Researcher: The binder covers a patch of helices, loops and a short strand on Cgi121, a KEOPS complex subunit from Methanonatronarchaeum. It is an antibody Fv, numbered sequentially along each chain.

Target: MNDDAVKKIENSNEVVFKAGVVDIEDINLFLEVLDRHSGDGVVQAVDAGIVAGEEHLRHATLKAINSWKTNPISQSLGMEILLYIVGERQINKALEKAGVAEGSQEIVLVGIGEVGWSSLIEEIGLELDSSLINYNEDKLNKICKTFGIPDRELEAVGKMKTPYLVLERVTLLDTKK

Starting design: VH: QVQLQESGPGLVKPSETLSLTCTVSGSSSILANWHWVRQPPGKGLEGLGVINFLDETYYNSALMSRVTISKDNSKSQVSLKMSSLTAADTAVYYCARVGNLGGLLVWGQGTTVTVSS VL: DIQMTQSPSSLSASLGDRVTISCSASQGIDGELNWYQQKPDGTVKLLIYYAYRLQSGVPSRFSGSGSGTDYTLTISSLQPEDIATYYCQQSYEFLFTFGGGTKLEIK

Modelled complex:
Amino acid sequence: MNDDAVKKIENSNEVVFKAGVVDIEDINLFLEVLDRHSGDGVVQAVDAGIVAGEEHLRHATLKAINSWKTNPISQSLGMEILLYIVGERQINKALEKAGVAEGSQEIVLVGIGEVGWSSLIEEIGLELDSSLINYNEDKLNKICKTFGIPDRELEAVGKMKTPYLVLERVTLLDTKK
Amino acid sequence: QVQLQESGPGLVKPSETLSLTCTVSGSSSILANWHWVRQPPGKGLEGLGVINFLDETYYNSALMSRVTISKDNSKSQVSLKMSSLTAADTAVYYCARVGNLGGLLVWGQGTTVTVSS
Amino acid sequence: DIQMTQSPSSLSASLGDRVTISCSASQGIDGELNWYQQKPDGTVKLLIYYAYRLQSGVPSRFSGSGSGTDYTLTISSLQPEDIATYYCQQSYEFLFTFGGGTKLEIK
């Protein structure tokens, strides 16, 4: 039974994040390369501009794994991860808000399982920059727009507490199913 | 580079059980959802069912009493069994994999099954 | 099961024509609607996923639209290689269901 594999992934240090700059000529070919290198796991790419820190990514990914095994929104674990990172029930809205685009992109790759990271990074030409995972005030406007954080809420908690508001939106996705 | 290849008998007698195998190469099947789809001669595509990474199955309601889908991750195989065959079950049978964003992205070449006495 | 109703069942058009194919679901499917092309040799290819997103390698003359229960595939200028049968399919549920198909022929 696959229950042992799901438990291994859920509890594993195998959730890995790689961030950097990449030039994407074709989104679907790019995603095909990610799939080829994913091994027994999954790799998902998200716009780094909406990432509010490692805890945002880790919390969302663990929620997606749990949703996937119980009451999934989508047809793939990779898409489930994207939905939870954005806190968005509707697949097309999540892709618009956090999906990668053609051109020079700042991205975060979220991997689960045994991913061929070295060969993947080389093939796509990812220029690594782990600082892209961090929250900073340069991301504030995009994050507030993406997660629907009104000015009054931001004023109540303070701008440097924005990652907590993002975590709240991720957690609340389960109530929108 | 996921590749799918269906295999099984081309000719089967009425009342017997069809057994088809889809061999998967080039990617892991452990976290994917796998579908069987058929097409009778001159007719449209008909989804038979799906098996997800937890081995949960969902079947076409018209066929669910006769259809079983299973997988064996160690052999990279997805299997279809269909019991109580009739001439109406004559079709091309495909296996297919859902892509990362959605949709049946990767299809096997199909295998023709004829049910005849 | 979600029933998918596709119209017309067959269509004949001239090269360069704008072609429109309709698909209706028995319930709302939140844009989780895919389109496939089946060539005369039997080869099936994903054209469009999530109502309007083009799969890689699909010419830009193909487009999709719609929401709720009603969806449309459009070919803006029909080309000879577009002779095929077109299917819609919902992915809202794990059990995928297809429309009856639209056989497209060139006059």

Modeller: The structures, and the effect of every swap, are inferred from predictions rather than measured.

Researcher: The first candidate combines heavy-chain F53W, D55S and V98I with light-chain Y50W. On the target, the two old rings pack against Val6, Trp68, Ile91 and Leu95, the aspartate hydrogen-bonds to Asn2, and the valine grazes Gln75. Tell me if this compromises predicted binding.

Modeller: Yes, severely, and no reliable pose emerges. Two larger rings may crowd the interface, but the swaps can't be separated.

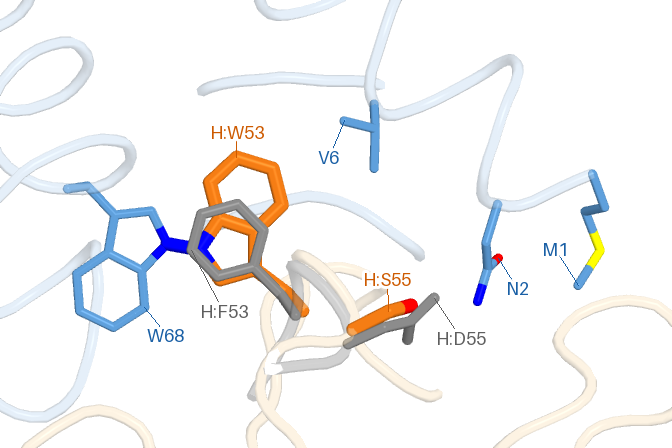
Heavy-chain F53W and D55S near target Asn2, Val6 and Trp68, with old side chains gray, new ones orange and target residues blue. Each close-up shows one of several predicted models, with close polar atoms joined by dashes; the text follows the consensus of the predictions, so the two can differ.

Researcher: Heavy-chain Leu101 rests on target Leu31, and light-chain Phe94 on target Pro72 and Gln75. With L101T and F94M, would the binder hold more firmly?

Modeller: Yes, it is predicted to, and both carry forward. Threonine only brushes target Asn28, and methionine target Ser74 and Gln75, so the contacts don't explain the gain.

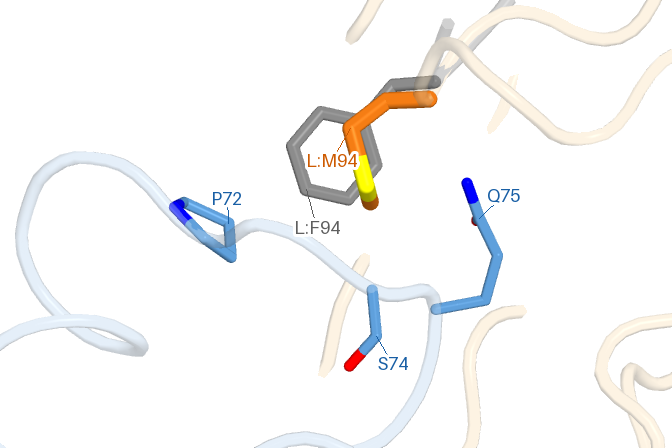
Light-chain F94M beside target Pro72, Ser74 and Gln75.

Researcher: Light-chain Tyr49 hydrogen-bonds to target Asn28, and light-chain Ser91 to target Gln75 through its backbone. Do Y49N and S91H strengthen the hold?

Modeller: No, predicted binding gets much weaker. Histidine keeps the backbone bond, but asparagine loses contact, probably being too short.

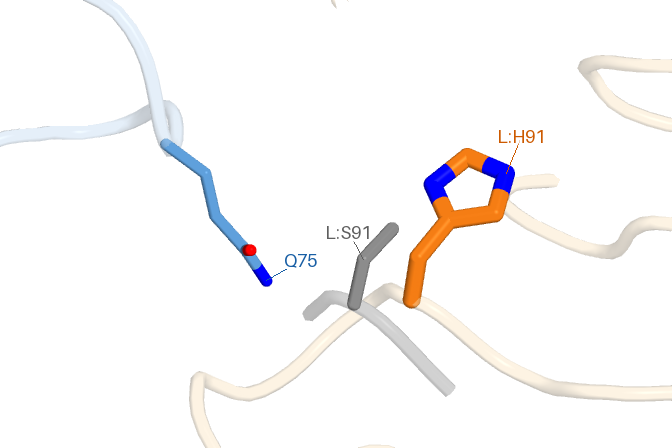
Light-chain S91H beside target Gln75.

Researcher: Next come heavy-chain S28A and N100L with light-chain A51T and R53H. The serine and alanine make no steady contact, the asparagine bonds to target Leu31's backbone, and the arginine engages target Asn92 and Leu95. Is affinity left intact?

Modeller: Predicted affinity actually increases, making this the best design so far. Heavy-chain Leu100 packs on target Leu31, Leu34 and Gly78, and its backbone bonds to target Ser76. Histidine keeps arginine's partners, while the other two barely reach the target. Covering that greasy patch may help, though no swap is isolated.

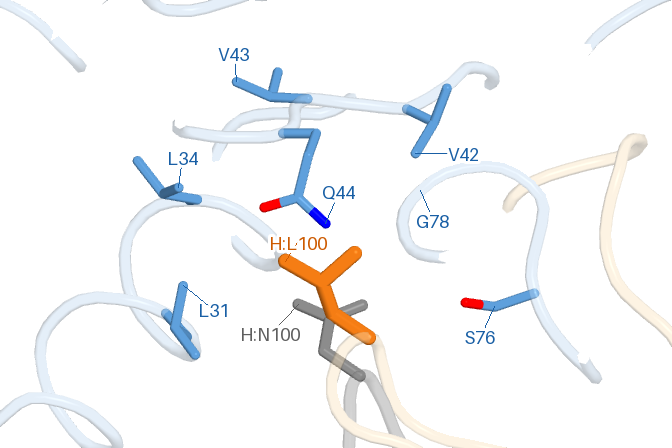
Heavy-chain N100L among target Leu31, Leu34, Ser76 and Gly78.

Researcher: Light-chain Met94 grazes target Pro72 and Gln75, and light-chain Phe96 packs on that glutamine. Tell me if M94E with F96V compromises binding.

Modeller: Yes, badly, in the prediction. Both new residues touch only lightly. An unpaired charge could be costly, though ring packing also goes.

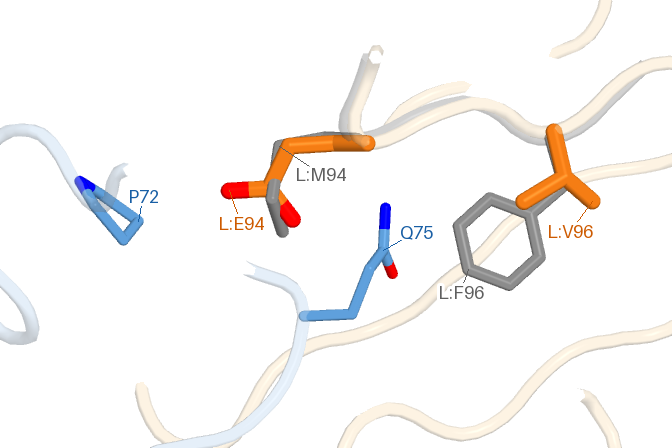
Light-chain M94E and F96V near target Pro72 and Gln75.

Researcher: Heavy-chain Asn33 lies against target Trp68, while light-chain Tyr52 packs on target Asn92 and hydrogen-bonds to target Glu96. Would N33T with Y52Q grip more firmly?

Modeller: No, the predicted grip is far looser, with no trustworthy pose. Either lost side chain could matter.

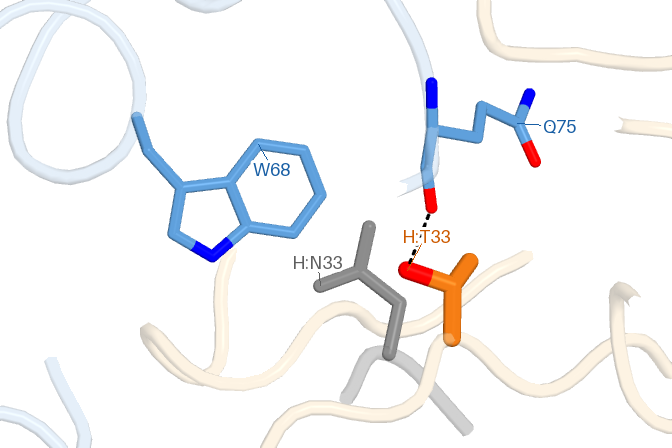
Heavy-chain N33T near target Trp68 and Gln75.

Researcher: Heavy-chain Phe53 now sits among target Ala5, Ile9, Trp68 and Lys69, and light-chain Ser91 has its backbone bond to target Gln75. Do F53M and S91I strengthen binding?

Modeller: No, modelled binding weakens greatly. Methionine retains only target Ile9 and Trp68, and isoleucine loses the bond. A flat ring may fill that hydrophobic site better.

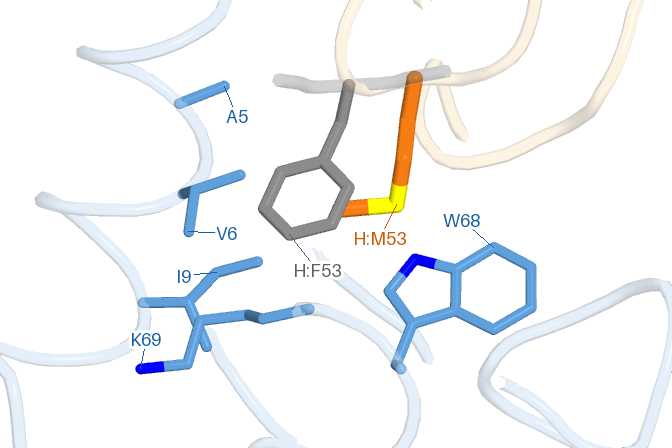
Heavy-chain F53M among target Ala5, Ile9, Trp68 and Lys69.

Researcher: Consider heavy-chain L31F and D55E with light-chain Y52N and F96T. On the target, the leucine packs on Ala5, Ile9 and Gly41, the aspartate skims Met1 and Asn2, the tyrosine holds Asn92 and Glu96, and the phenylalanine meets Gln75. Does affinity survive?

Modeller: Predicted affinity drops. The new ring shifts toward target Val42, Leu77 and Ile112, and glutamate packs on target Met1 and Asn2. But asparagine loses contact and threonine nearly does, which may outweigh that packing.

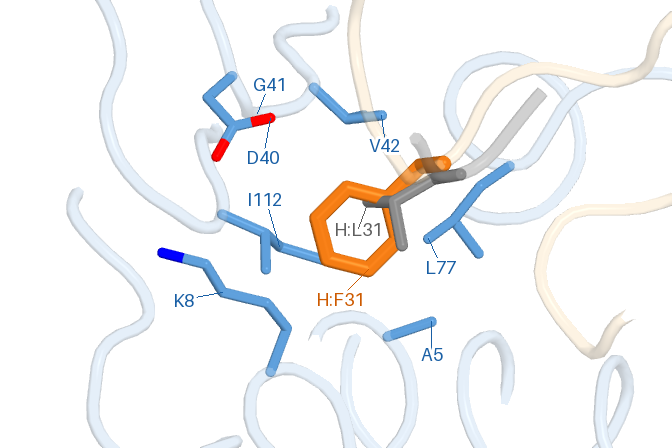
Heavy-chain L31F near target Gly41, Val42, Leu77 and Ile112.

Researcher: Light-chain Y52N returns with light-chain E93Q, replacing the tyrosine on target Asn92 and Glu96 and a glutamate whose backbone bonds to target Gln75. Tell me if binding is compromised.

Modeller: Yes, heavily, by prediction. Glutamine keeps the backbone bond, but asparagine detaches, and light-chain His53 loses target Asn92 and Leu95. The tyrosine may steady this loop.

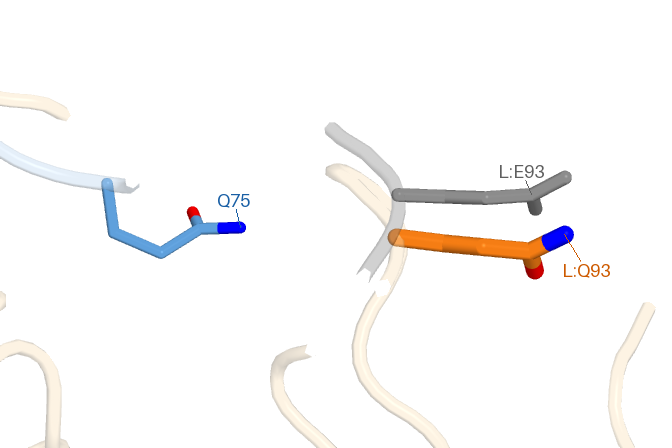
Light-chain E93Q beside target Gln75.

Researcher: Now take heavy-chain S27Y and V98I with light-chain Y50F and T51R. On the target, the serine bonds to Gly39's backbone, the valine packs on Gln75, the tyrosine engages Ile91 and Asn92, and the threonine brushes Asn92. Would this hold more firmly?

Modeller: No, far less firmly in the prediction, without a dependable pose. Three side chains grow, so crowding is possible, but the cause is unresolved.

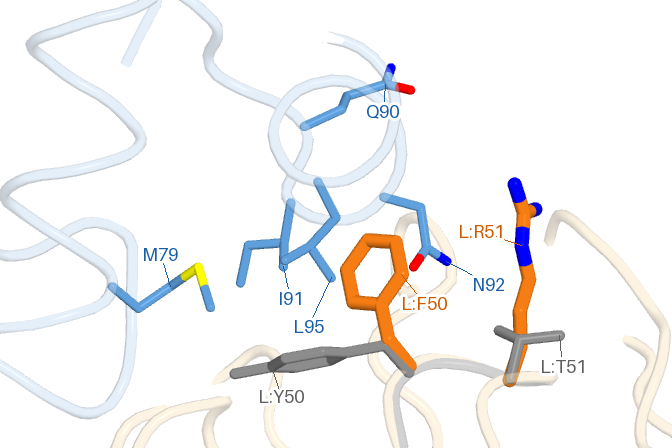
Light-chain Y50F and T51R, overlaid on the earlier design's pose, near target Ile91, Asn92 and Leu95.

Researcher: Heavy-chain Leu100 covers target Leu31, Leu34 and Gly78, and light-chain Met94 skims target Pro72 and Gln75. Do L100N and M94I strengthen the hold?

Modeller: No, predicted binding stays roughly where it was, so neither is kept. Isoleucine grazes target Gln75, while asparagine bonds to target Gln44 and keeps the backbone bond to target Ser76. Polar bonding may replace greasy packing here, which cautions against crediting leucine for the earlier gain.

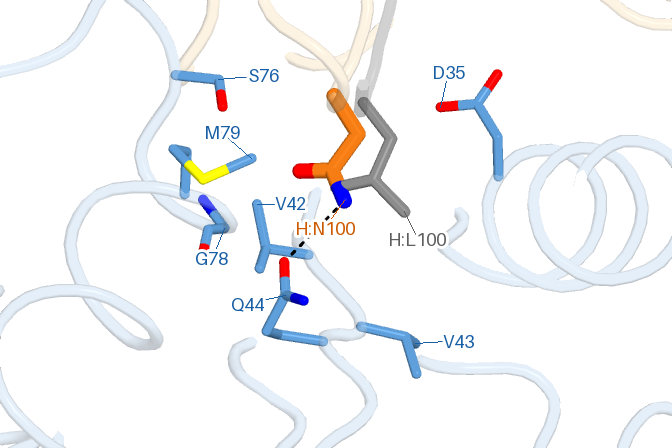
Heavy-chain L100N near target Gln44, Ser76 and Gly78.

Researcher: Heavy-chain L100Y replaces that same leucine, alongside light-chain Y50L, S56K and F96L. On the target, the old tyrosine meets Ile91 and Asn92, the serine bonds to Asp26 and Leu29, and the phenylalanine packs on Gln75. Is affinity intact?

Modeller: No, computed affinity falls. The new tyrosine reaches target Gln44 and Met79, light-chain Leu50 keeps its partners, and light-chain Leu96 barely meets target Gln75. Lysine trades serine's hydrogen bonds for a salt bridge to target Glu32, perhaps a poor exchange.

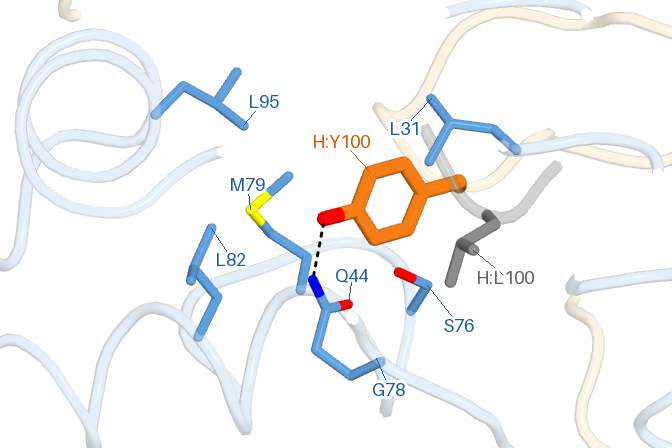
Heavy-chain L100Y among target Leu31, Gln44, Gly78 and Met79.

Researcher: Tell me if heavy-chain L100R with light-chain Y52D compromises binding, replacing the leucine on target Leu31 and Leu34 and the tyrosine on target Asn92 and Glu96.

Modeller: Yes, predicted binding suffers greatly. The new arginine pairs with target Asp35, but heavy-chain Arg97 loses that salt bridge, suggesting competition. Aspartate makes no steady contact and may be repelled by target Glu96.

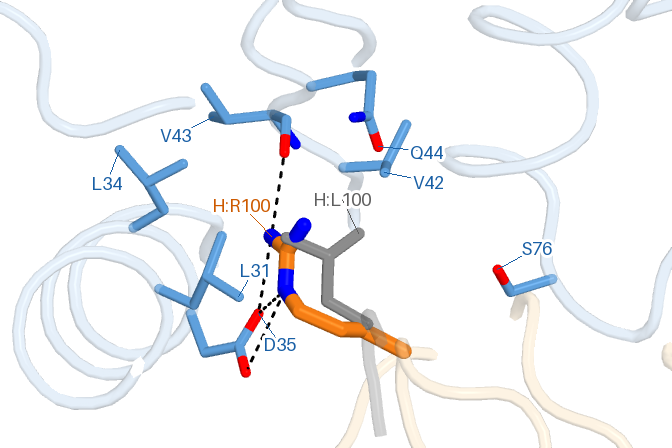
Heavy-chain L100R near target Leu31, Leu34, Asp35 and Val43.

Researcher: Heavy-chain Ser27 bonds to target Gly39's backbone, and light-chain Glu93 uses its own backbone to bond to target Gln75. Would S27D with E93R hold more firmly?

Modeller: No, the expected hold is much weaker. Aspartate loses the bond and only grazes target Arg36. Arginine keeps the backbone bond, but its reversed charge may be unwelcome near target Arg89.

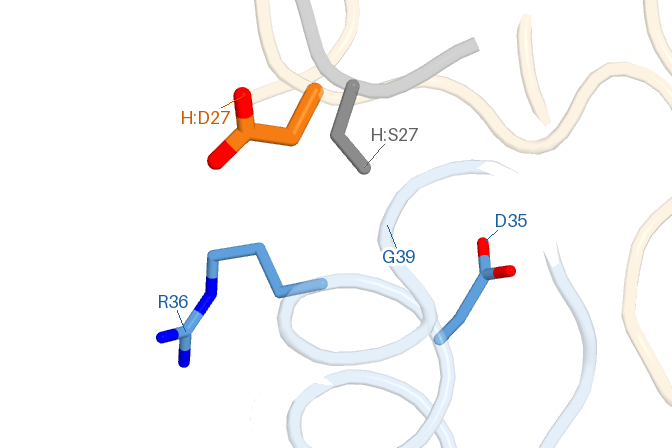
Heavy-chain S27D near target Asp35, Arg36 and Gly39.

Researcher: Heavy-chain Ser29 bonds to the backbone of target Asp40 and Gly41, and light-chain Ser91's backbone to target Gln75. Do S29A and S91I strengthen binding?

Modeller: No, predicted binding weakens. Alanine lacks the hydroxyl for those bonds, a plausible cost. Isoleucine keeps its backbone bond this time, though its bulk could still hurt.

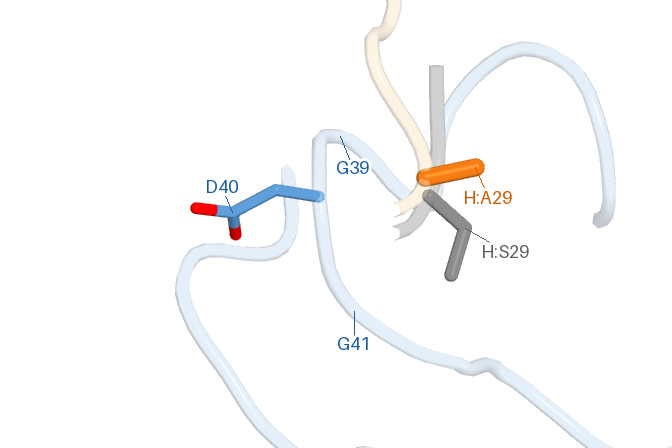
Heavy-chain S29A beside target Gly39, Asp40 and Gly41.

Researcher: Heavy-chain Gly103 has no steady target contact, and light-chain Phe96 packs on target Gln75. Do G103V and F96V leave affinity intact?

Modeller: Predicted affinity actually rises, and both are kept. Neither valine makes much contact, but heavy-chain Leu105 now packs on target Glu32, and light-chain Asp30 and Ser91 on target Gln90 and Gln75. The loops may settle differently. Since F96V fared badly alongside M94E, its partner swap seems to matter.

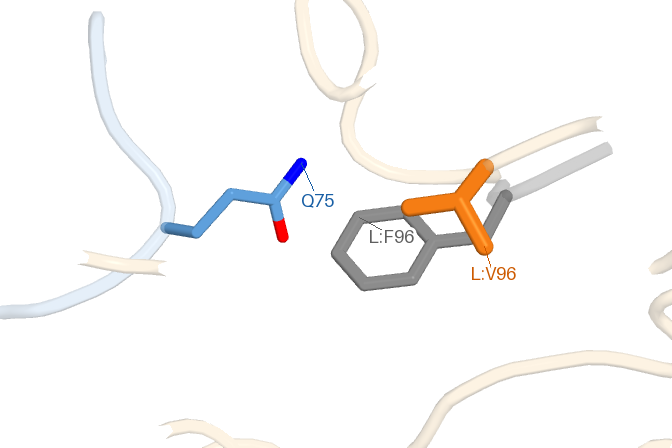
Light-chain F96V beside target Gln75.

Researcher: Which design is best overall?

Modeller: That last candidate, predicted to bind far better than the start, with a confident interface. It carries heavy-chain S28A, N100L, L101T and G103V, and light-chain A51T, R53H, F94M and F96V.

Final design: VH: QVQLQESGPGLVKPSETLSLTCTVSGSASILANWHWVRQPPGKGLEGLGVINFLDETYYNSALMSRVTISKDNSKSQVSLKMSSLTAADTAVYYCARVGLTGVLLVWGQGTTVTVSS VL: DIQMTQSPSSLSASLGDRVTISCSASQGIDGELNWYQQKPDGTVKLLIYYTYHLQSGVPSRFSGSGSGTDYTLTISSLQPEDIATYYCQQSYEMLVTFGGGTKLEIK

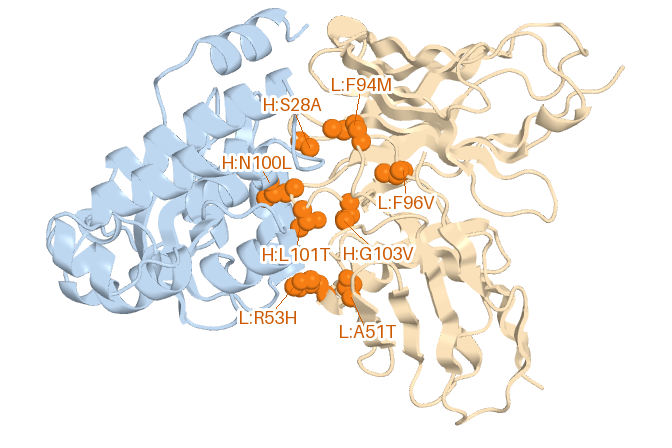
The final complex, target pale blue and binder pale orange, with changed side chains as orange spheres.

Researcher: What does this target want from a binder?

Modeller: With the caveat that swaps always came in groups, the predictions favor hydrophobic heavy-chain Leu31 and Phe53 against target Ile9 and Trp68, and heavy-chain Arg97 paired with target Asp35. Heavy-chain position 100 accepts leucine or asparagine, with its backbone bonded to target Ser76. They favor light-chain Tyr49, Tyr50 and Tyr52 against target Asn28, Ile91, Asn92 and Glu96, and small hydroxyl-bearing serines at heavy-chain 27 and 29 and light-chain 56 and 91. Around target Gln75, backbone bonds persist while light-chain 94 and 96 can do without rings. The things to avoid are shortening light-chain Tyr52, enlarging light-chain Ser91, and adding charges at heavy-chain 27 and 100 or light-chain 94.